Biochemist: An arginine juts from one of the target's helices, right beside a hydrophobic patch. The protein contains an SCP2 domain, and we have a 94-residue minibinder against it.

The target sequence is MTVQDPQLFIDAFRAALADAEFAALLKERDFSLQFVVTGAADAAFLLDSDGVHEGAPHPASLRLEVQAEALHLVLLGQLGVTQAIVARRLVVKGPVARLRSLADYLPVLGREYARLALAPAAS

The starting binder is SSPLDEVLEEFDDVYIDFNEDVDSPFAKDAMFNFFNFILSKEEDVKVLIEKAEEILRRVKRYMKEVDEDSKAYRVLKQLKELLEKLLEKLRKMQ

This is the structural model for those sequences.
């Protein structure tokens, strides 16, 4: 369960979408977010109000091209989004308007990610 | 809500596309200030205008410090154009 496992991001984001208020907000805003994660096996998945979809089944509001370790640190609140962008560890593509929504949604995703990533090891 | 939310909501044709890998302290400082500005929770439109104007002044100054053929210049020019559009909208809210 390392920062290189893209399934952990997917699991956390699915857990965040179980919050009906969060899912409803994404649907109301017509917001979707594509992740292109590097650093282990390359992975791509898209988050929208309906779930987390492997690949890129449709265009997204924003596309995030990001190193797995950088995404890990951002979701844990240990690396600022702006710092990640400037360091080219996170590349954001899409309308500027959607960027502010990302800043509101990342803490929601990060809360679920921290819960899963920092869970005590069994035994 | 922030005046910036209102301005950017009407701003669908403004895109973030910083595909350049720049190793320039000027471009990095400009990008850092720009993204911190975009993510700001400030609610006073006059303060937002002042912040955007300061960043724009820095960007214009930095554009004079880098080669026009450089990746840094292209990033600075994109930021300049974004800030000018943002300021145009913010000033109409006063």

How do they meet?

Structural biologist: That arginine is R100. The binder's first helix reaches it through L4, D5 and L8, while its second helix lies across target T82, I85, V86 and L99. All structures and changes in binding here are computed, not measured.

Biochemist: Does I16V, in the first helix, make the association less stable?

Structural biologist: No, predicted stability is about the same. Valine keeps the backbone hydrogen bond to target G94 and the packing against V96 and L99, so isoleucine's extra carbon seems dispensable. The start remains our working design.

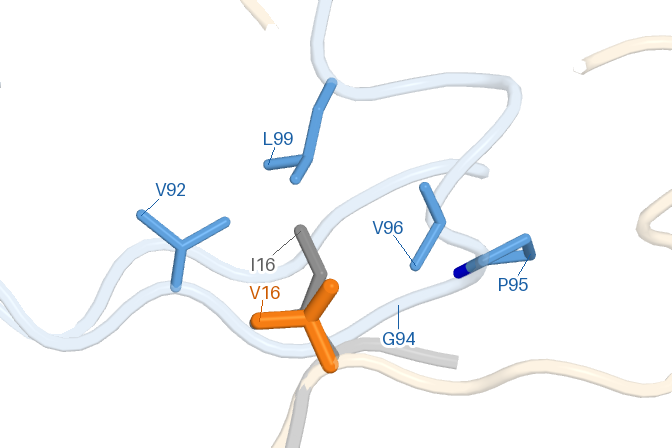
I16V near target G94, V96 and L99, with the old side chain gray, the new one orange and target residues blue. In every panel, a dashed line is a polar contact in that particular model; the text goes by what most predictions agree on, which may be fewer bonds.

Biochemist: Does I38M, in the second helix, bind more or less avidly?

Structural biologist: Equally avidly, by prediction. Methionine gives up target V96 but still touches L99 and keeps the backbone bond to R100. Another hydrophobic side chain apparently serves.

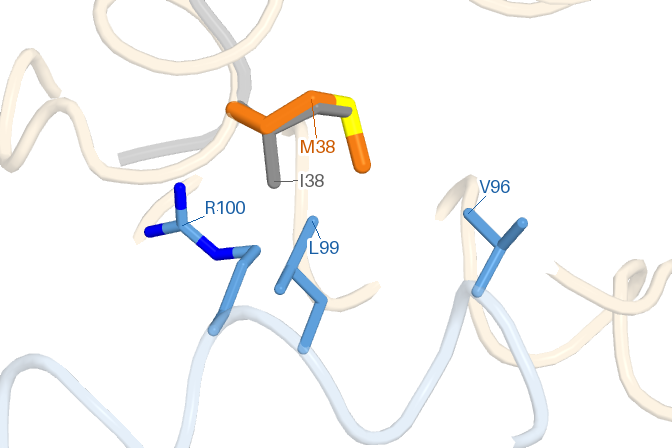
I38M beside target V96, L99 and R100.

Biochemist: Is K28N, in the same helix, predicted to be the better binder?

Structural biologist: No, comparable. Asparagine still rests on target V86 and adds a hydrogen bond to R88, but binder residues 18 to 20 lose their backbone bonds to that arginine. The changes may offset each other.

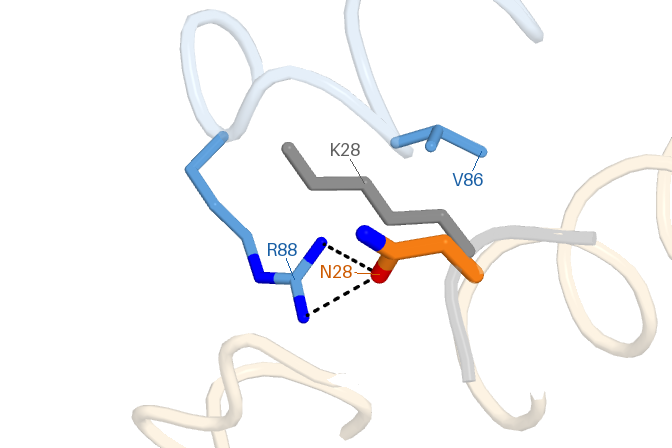
K28N with target V86 and R88.

Biochemist: Does L82Y, in the binder's fourth helix, destabilize the complex?

Structural biologist: No, computed stability is similar. Tyrosine settles against target V96, which leucine only grazes, and binder D12 gains a salt bridge to R98. However, binder V14 loses V96 and I38 loses L99.

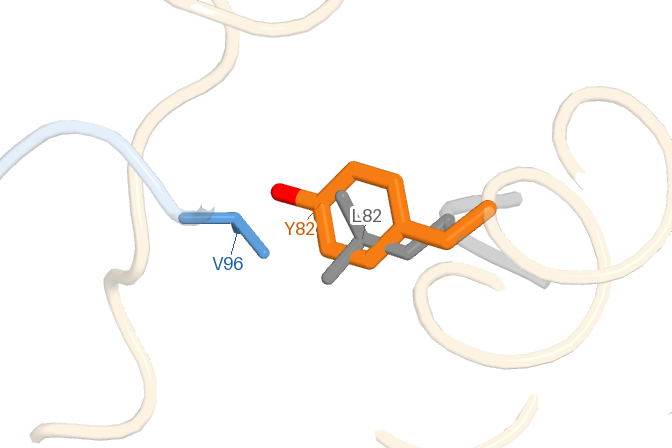
L82Y near target V96.

Biochemist: Is binding more or less avid with E20Y, in the loop after the first helix?

Structural biologist: About equally avid in the model. Both residues bond to target R88 through their backbone, which probably explains why the side chain can change so much.

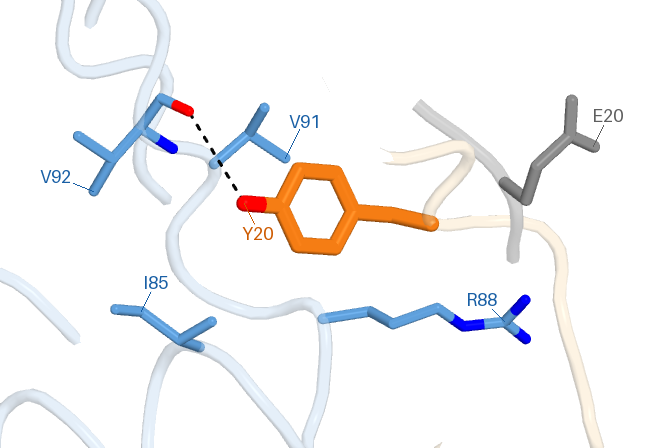
E20Y among target I85, R88, V91 and V92.

Biochemist: Would F35V, in the second helix, make a better binder?

Structural biologist: No, it is predicted to be comparable. Valine retains target T82 and I85 but no longer reaches L99. New packing, of binder N19 on V91 and L39 on A103, may compensate.

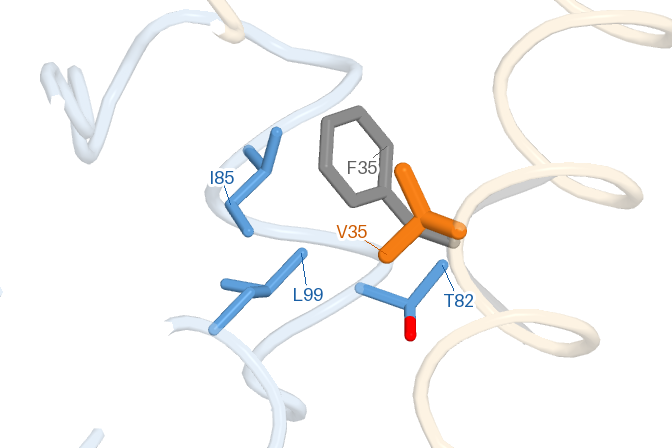
F35V with target T82, I85 and L99.

Biochemist: Does Y15Q, in the first helix, weaken the association?

Structural biologist: No, its predicted stability hardly changes. Glutamine lies against target G94 and P95 just as tyrosine does, suggesting that this loop needs no aromatic partner.

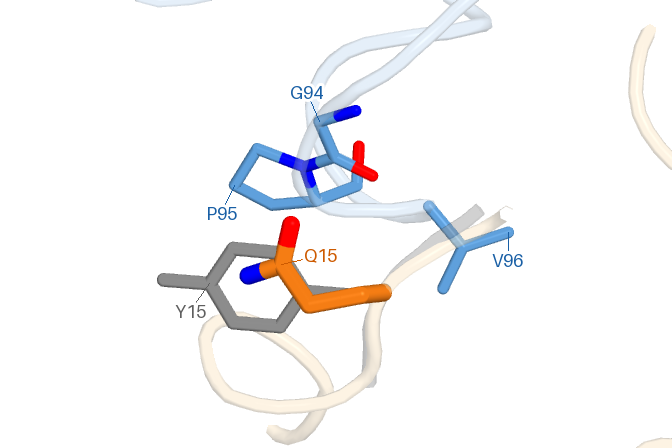
Y15Q near target G94, P95 and V96.

Biochemist: Does I38E bind more or less avidly than the working design?

Structural biologist: Less avidly, the prediction says. Glutamate keeps isoleucine's contacts with target V96, L99 and R100, but forms no salt bridge. Since methionine is tolerated, the likely cost is an unpaired charge against hydrophobic side chains.

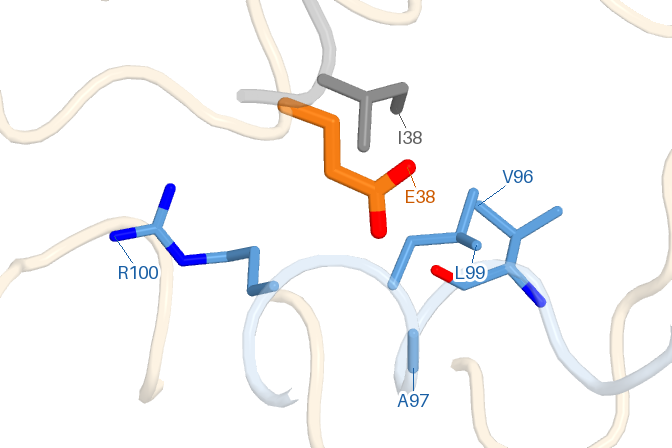
I38E beside target V96, A97, L99 and R100.

Biochemist: Is the Y15F candidate expected to bind better?

Structural biologist: No, comparably. The ring moves from target G94 and P95 to I85 and V96. Binder F11 and D12 also engage V96, while V14 loses its backbone bond there and L4 leaves R100. The helix seems to have another, equally acceptable arrangement.

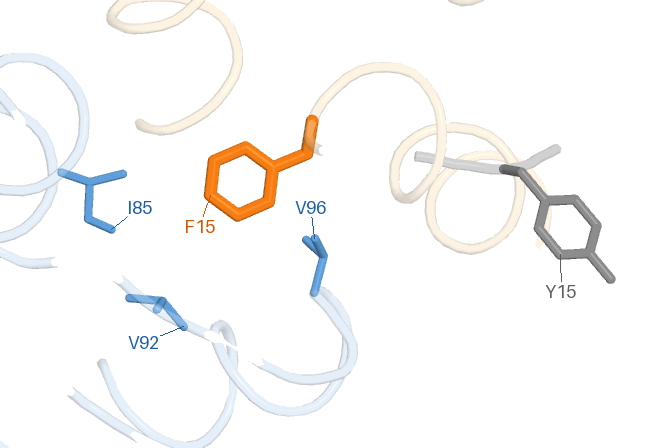
Y15F with target I85, V92 and V96, the old binder laid onto the new pose.

Biochemist: Does S40A, just past the second helix, make the complex less stable?

Structural biologist: No, modelled stability is much the same. The bond to target R100 comes from the backbone and survives, so the hydroxyl appears unnecessary.

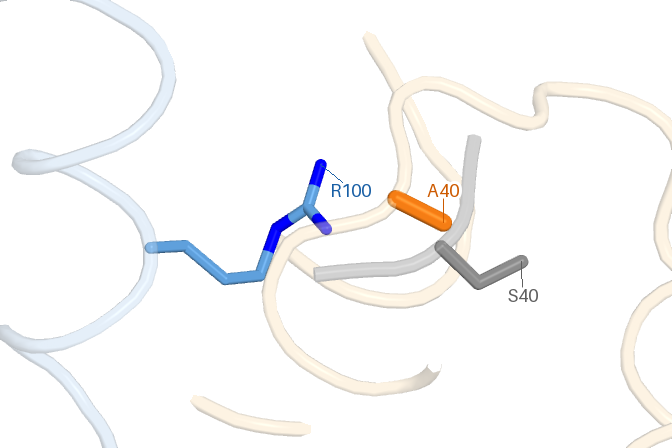
S40A next to target R100.

Biochemist: And E20I, more avid or less?

Structural biologist: Equally avid, as computed. Isoleucine only brushes target I85 and R88, and binder residues 18 to 20 all lose their backbone bonds to R88. As with K28N, those bonds look expendable.

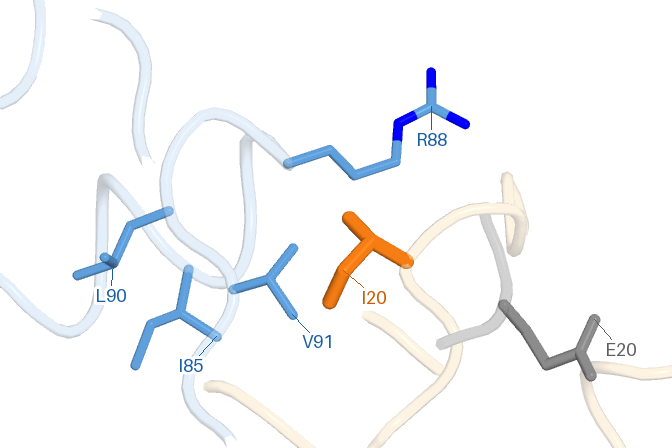
E20I among target I85, R88, L90 and V91.

Biochemist: Is L39Q, at the end of the second helix, predicted to bind better?

Structural biologist: No, worse. Glutamine hydrogen-bonds to target T82 and touches A103, but gives up leucine's packing on L99, and binder V14 loses V96. A polar bond is probably poor payment for that hydrophobic contact.

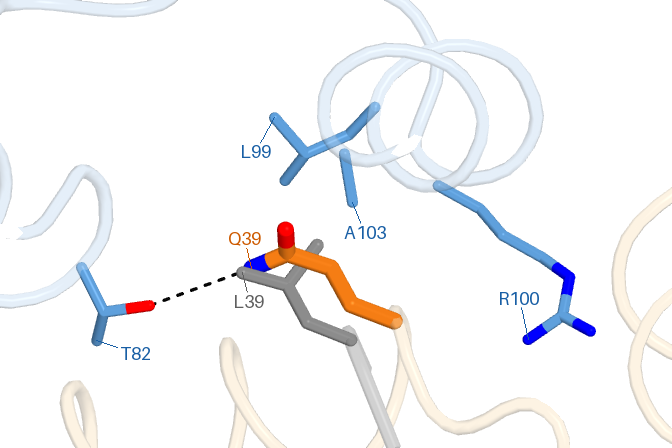
L39Q with target T82, L99, R100 and A103.

Biochemist: Does L39F make the association less stable?

Structural biologist: No, it is predicted to become more stable. Phenylalanine keeps target L99 and extends to V81 and A103, although binder L8, V14 and E20 each lose a contact. I infer that the ring fills a hydrophobic hollow more fully than leucine, and suits it better than glutamine's amide. This becomes the working design.

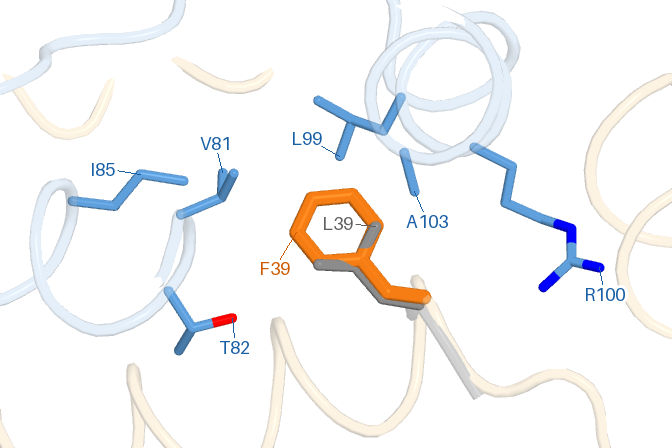
L39F among target V81, T82, I85, L99, R100 and A103.

Biochemist: With F39 in place, is N36Q, in the same helix, more or less avid?

Structural biologist: Equally avid, by prediction. The longer amide still touches and hydrogen-bonds to target T82, so either length seems to fit.

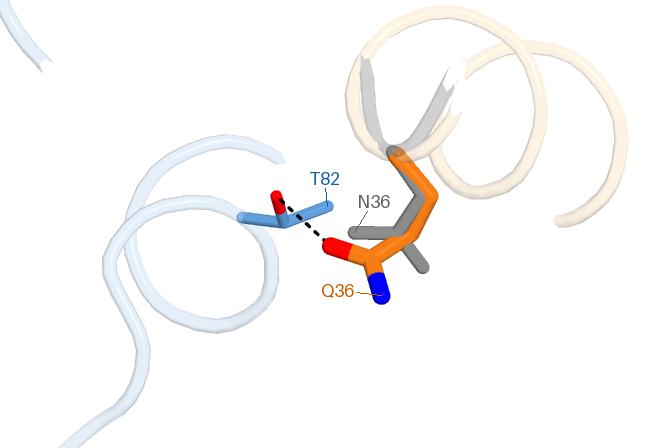
N36Q beside target T82.

Biochemist: Is F18L, in the first helix, the better binder?

Structural biologist: No, it is predicted to be comparable. Its backbone bond to target R88 persists without the ring. Elsewhere, binder F11 gains V96, while F35 loses L99 and K41 loses its salt bridge to D104.

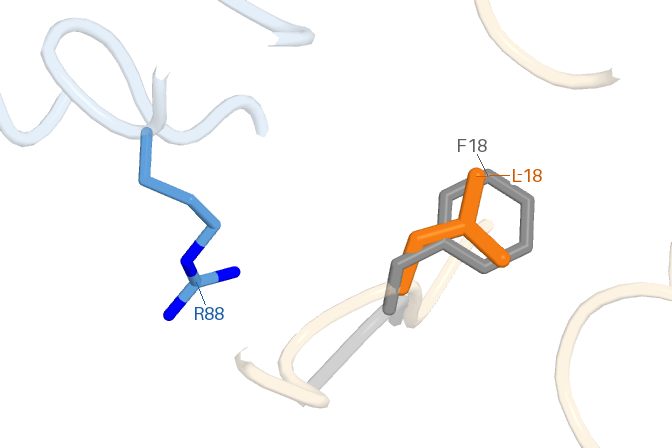
F18L next to target R88.

Biochemist: Does S2N, near the binder's amino terminus, destabilize the association?

Structural biologist: No, computed stability is about level. Asparagine leans on target R100, which serine scarcely reaches, but this peripheral contact seems to add little.

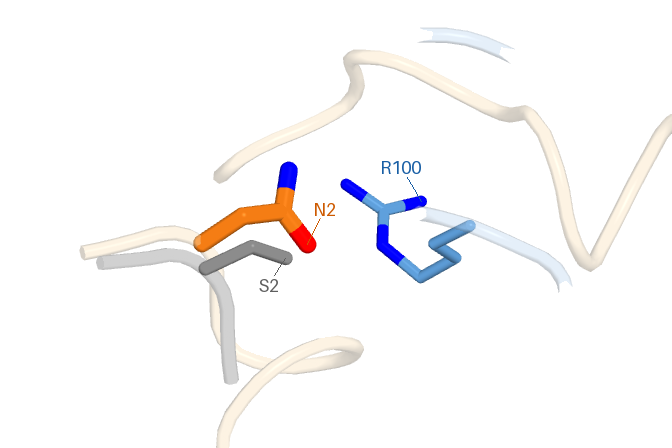
S2N near target R100.

Biochemist: Does D17K, in the first helix, bind more or less avidly?

Structural biologist: More avidly, in the prediction. Aspartate only skims target K93 and lysine has no lasting target contact, so the position's own contacts don't explain it. Binder L8 regains A97, F11 meets V96 and D12 bonds to the V96 backbone, while V14 loses its bond there and Y15 leaves G94 and P95. The effect may be indirect, though Y15F rearranges similarly with no benefit. K17 joins F39 in the working design.

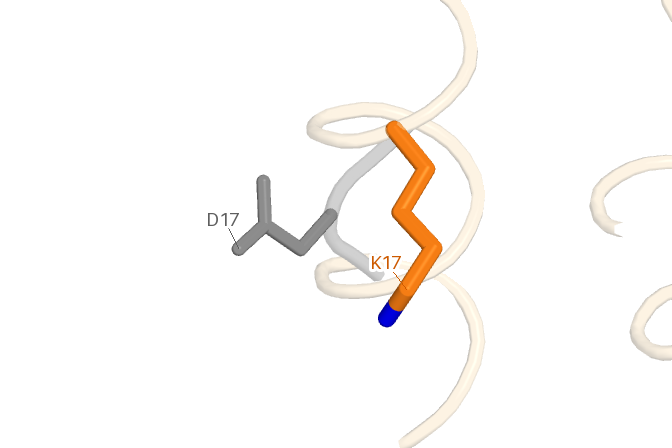
D17K, with the old binder laid onto the new pose and no target residue close enough to draw.

Biochemist: Is L4P, early in the first helix, predicted to be the better binder?

Structural biologist: No, far worse. Leucine lies against target R100, whereas proline hardly reaches it, and the pose shifts. Binder D12 loses V96 and Y15 loses I85, despite new contacts from Y15 and I16 around G94. Y15F also loses the L4 contact, harmlessly, so proline's rigid backbone may be altering how the helix sits. The replacement is dropped.

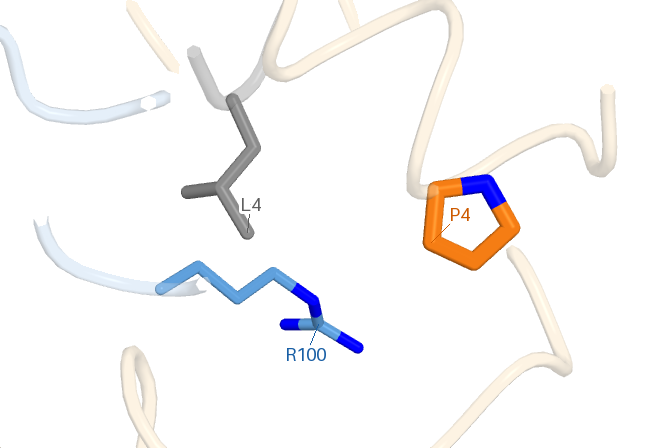
L4P near target R100, the old binder laid onto the new pose.

Biochemist: Which design comes out best overall?

Structural biologist: The one carrying L39F and D17K. It is predicted to bind better than the start, with a confidently modelled interface.

Its sequence is SSPLDEVLEEFDDVYIKFNEDVDSPFAKDAMFNFFNFIFSKEEDVKVLIEKAEEILRRVKRYMKEVDEDSKAYRVLKQLKELLEKLLEKLRKMQ

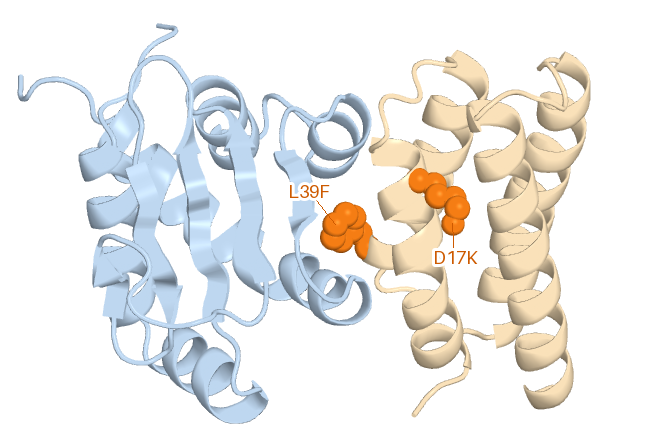
The final complex, target pale blue and binder pale orange, with side chains that differ from the start as orange spheres.

Biochemist: So what does this target want from a binder?

Structural biologist: The predictions favor hydrophobic coverage from the second helix, especially an aromatic ring at binder position 39, which ends up against target V81, I85, L99 and L102. Position 38 suits isoleucine or methionine. Binder F32 and F35 cover the surface around target T82, although valine suffices at 35, and either amide at 36 supplies a hydrogen bond.

On the first helix, L4, L8 and the D5 salt bridge hold target R100, while F11 and D12 meet V96. Lysine is favored over aspartate at 17, for unclear reasons. Positions 15, 18, 20 and 28 tolerate the replacements tried, and extra peripheral contacts bring no clear predicted gain. The predictions argue against glutamate at 38, glutamine at 39 and, above all, proline at 4.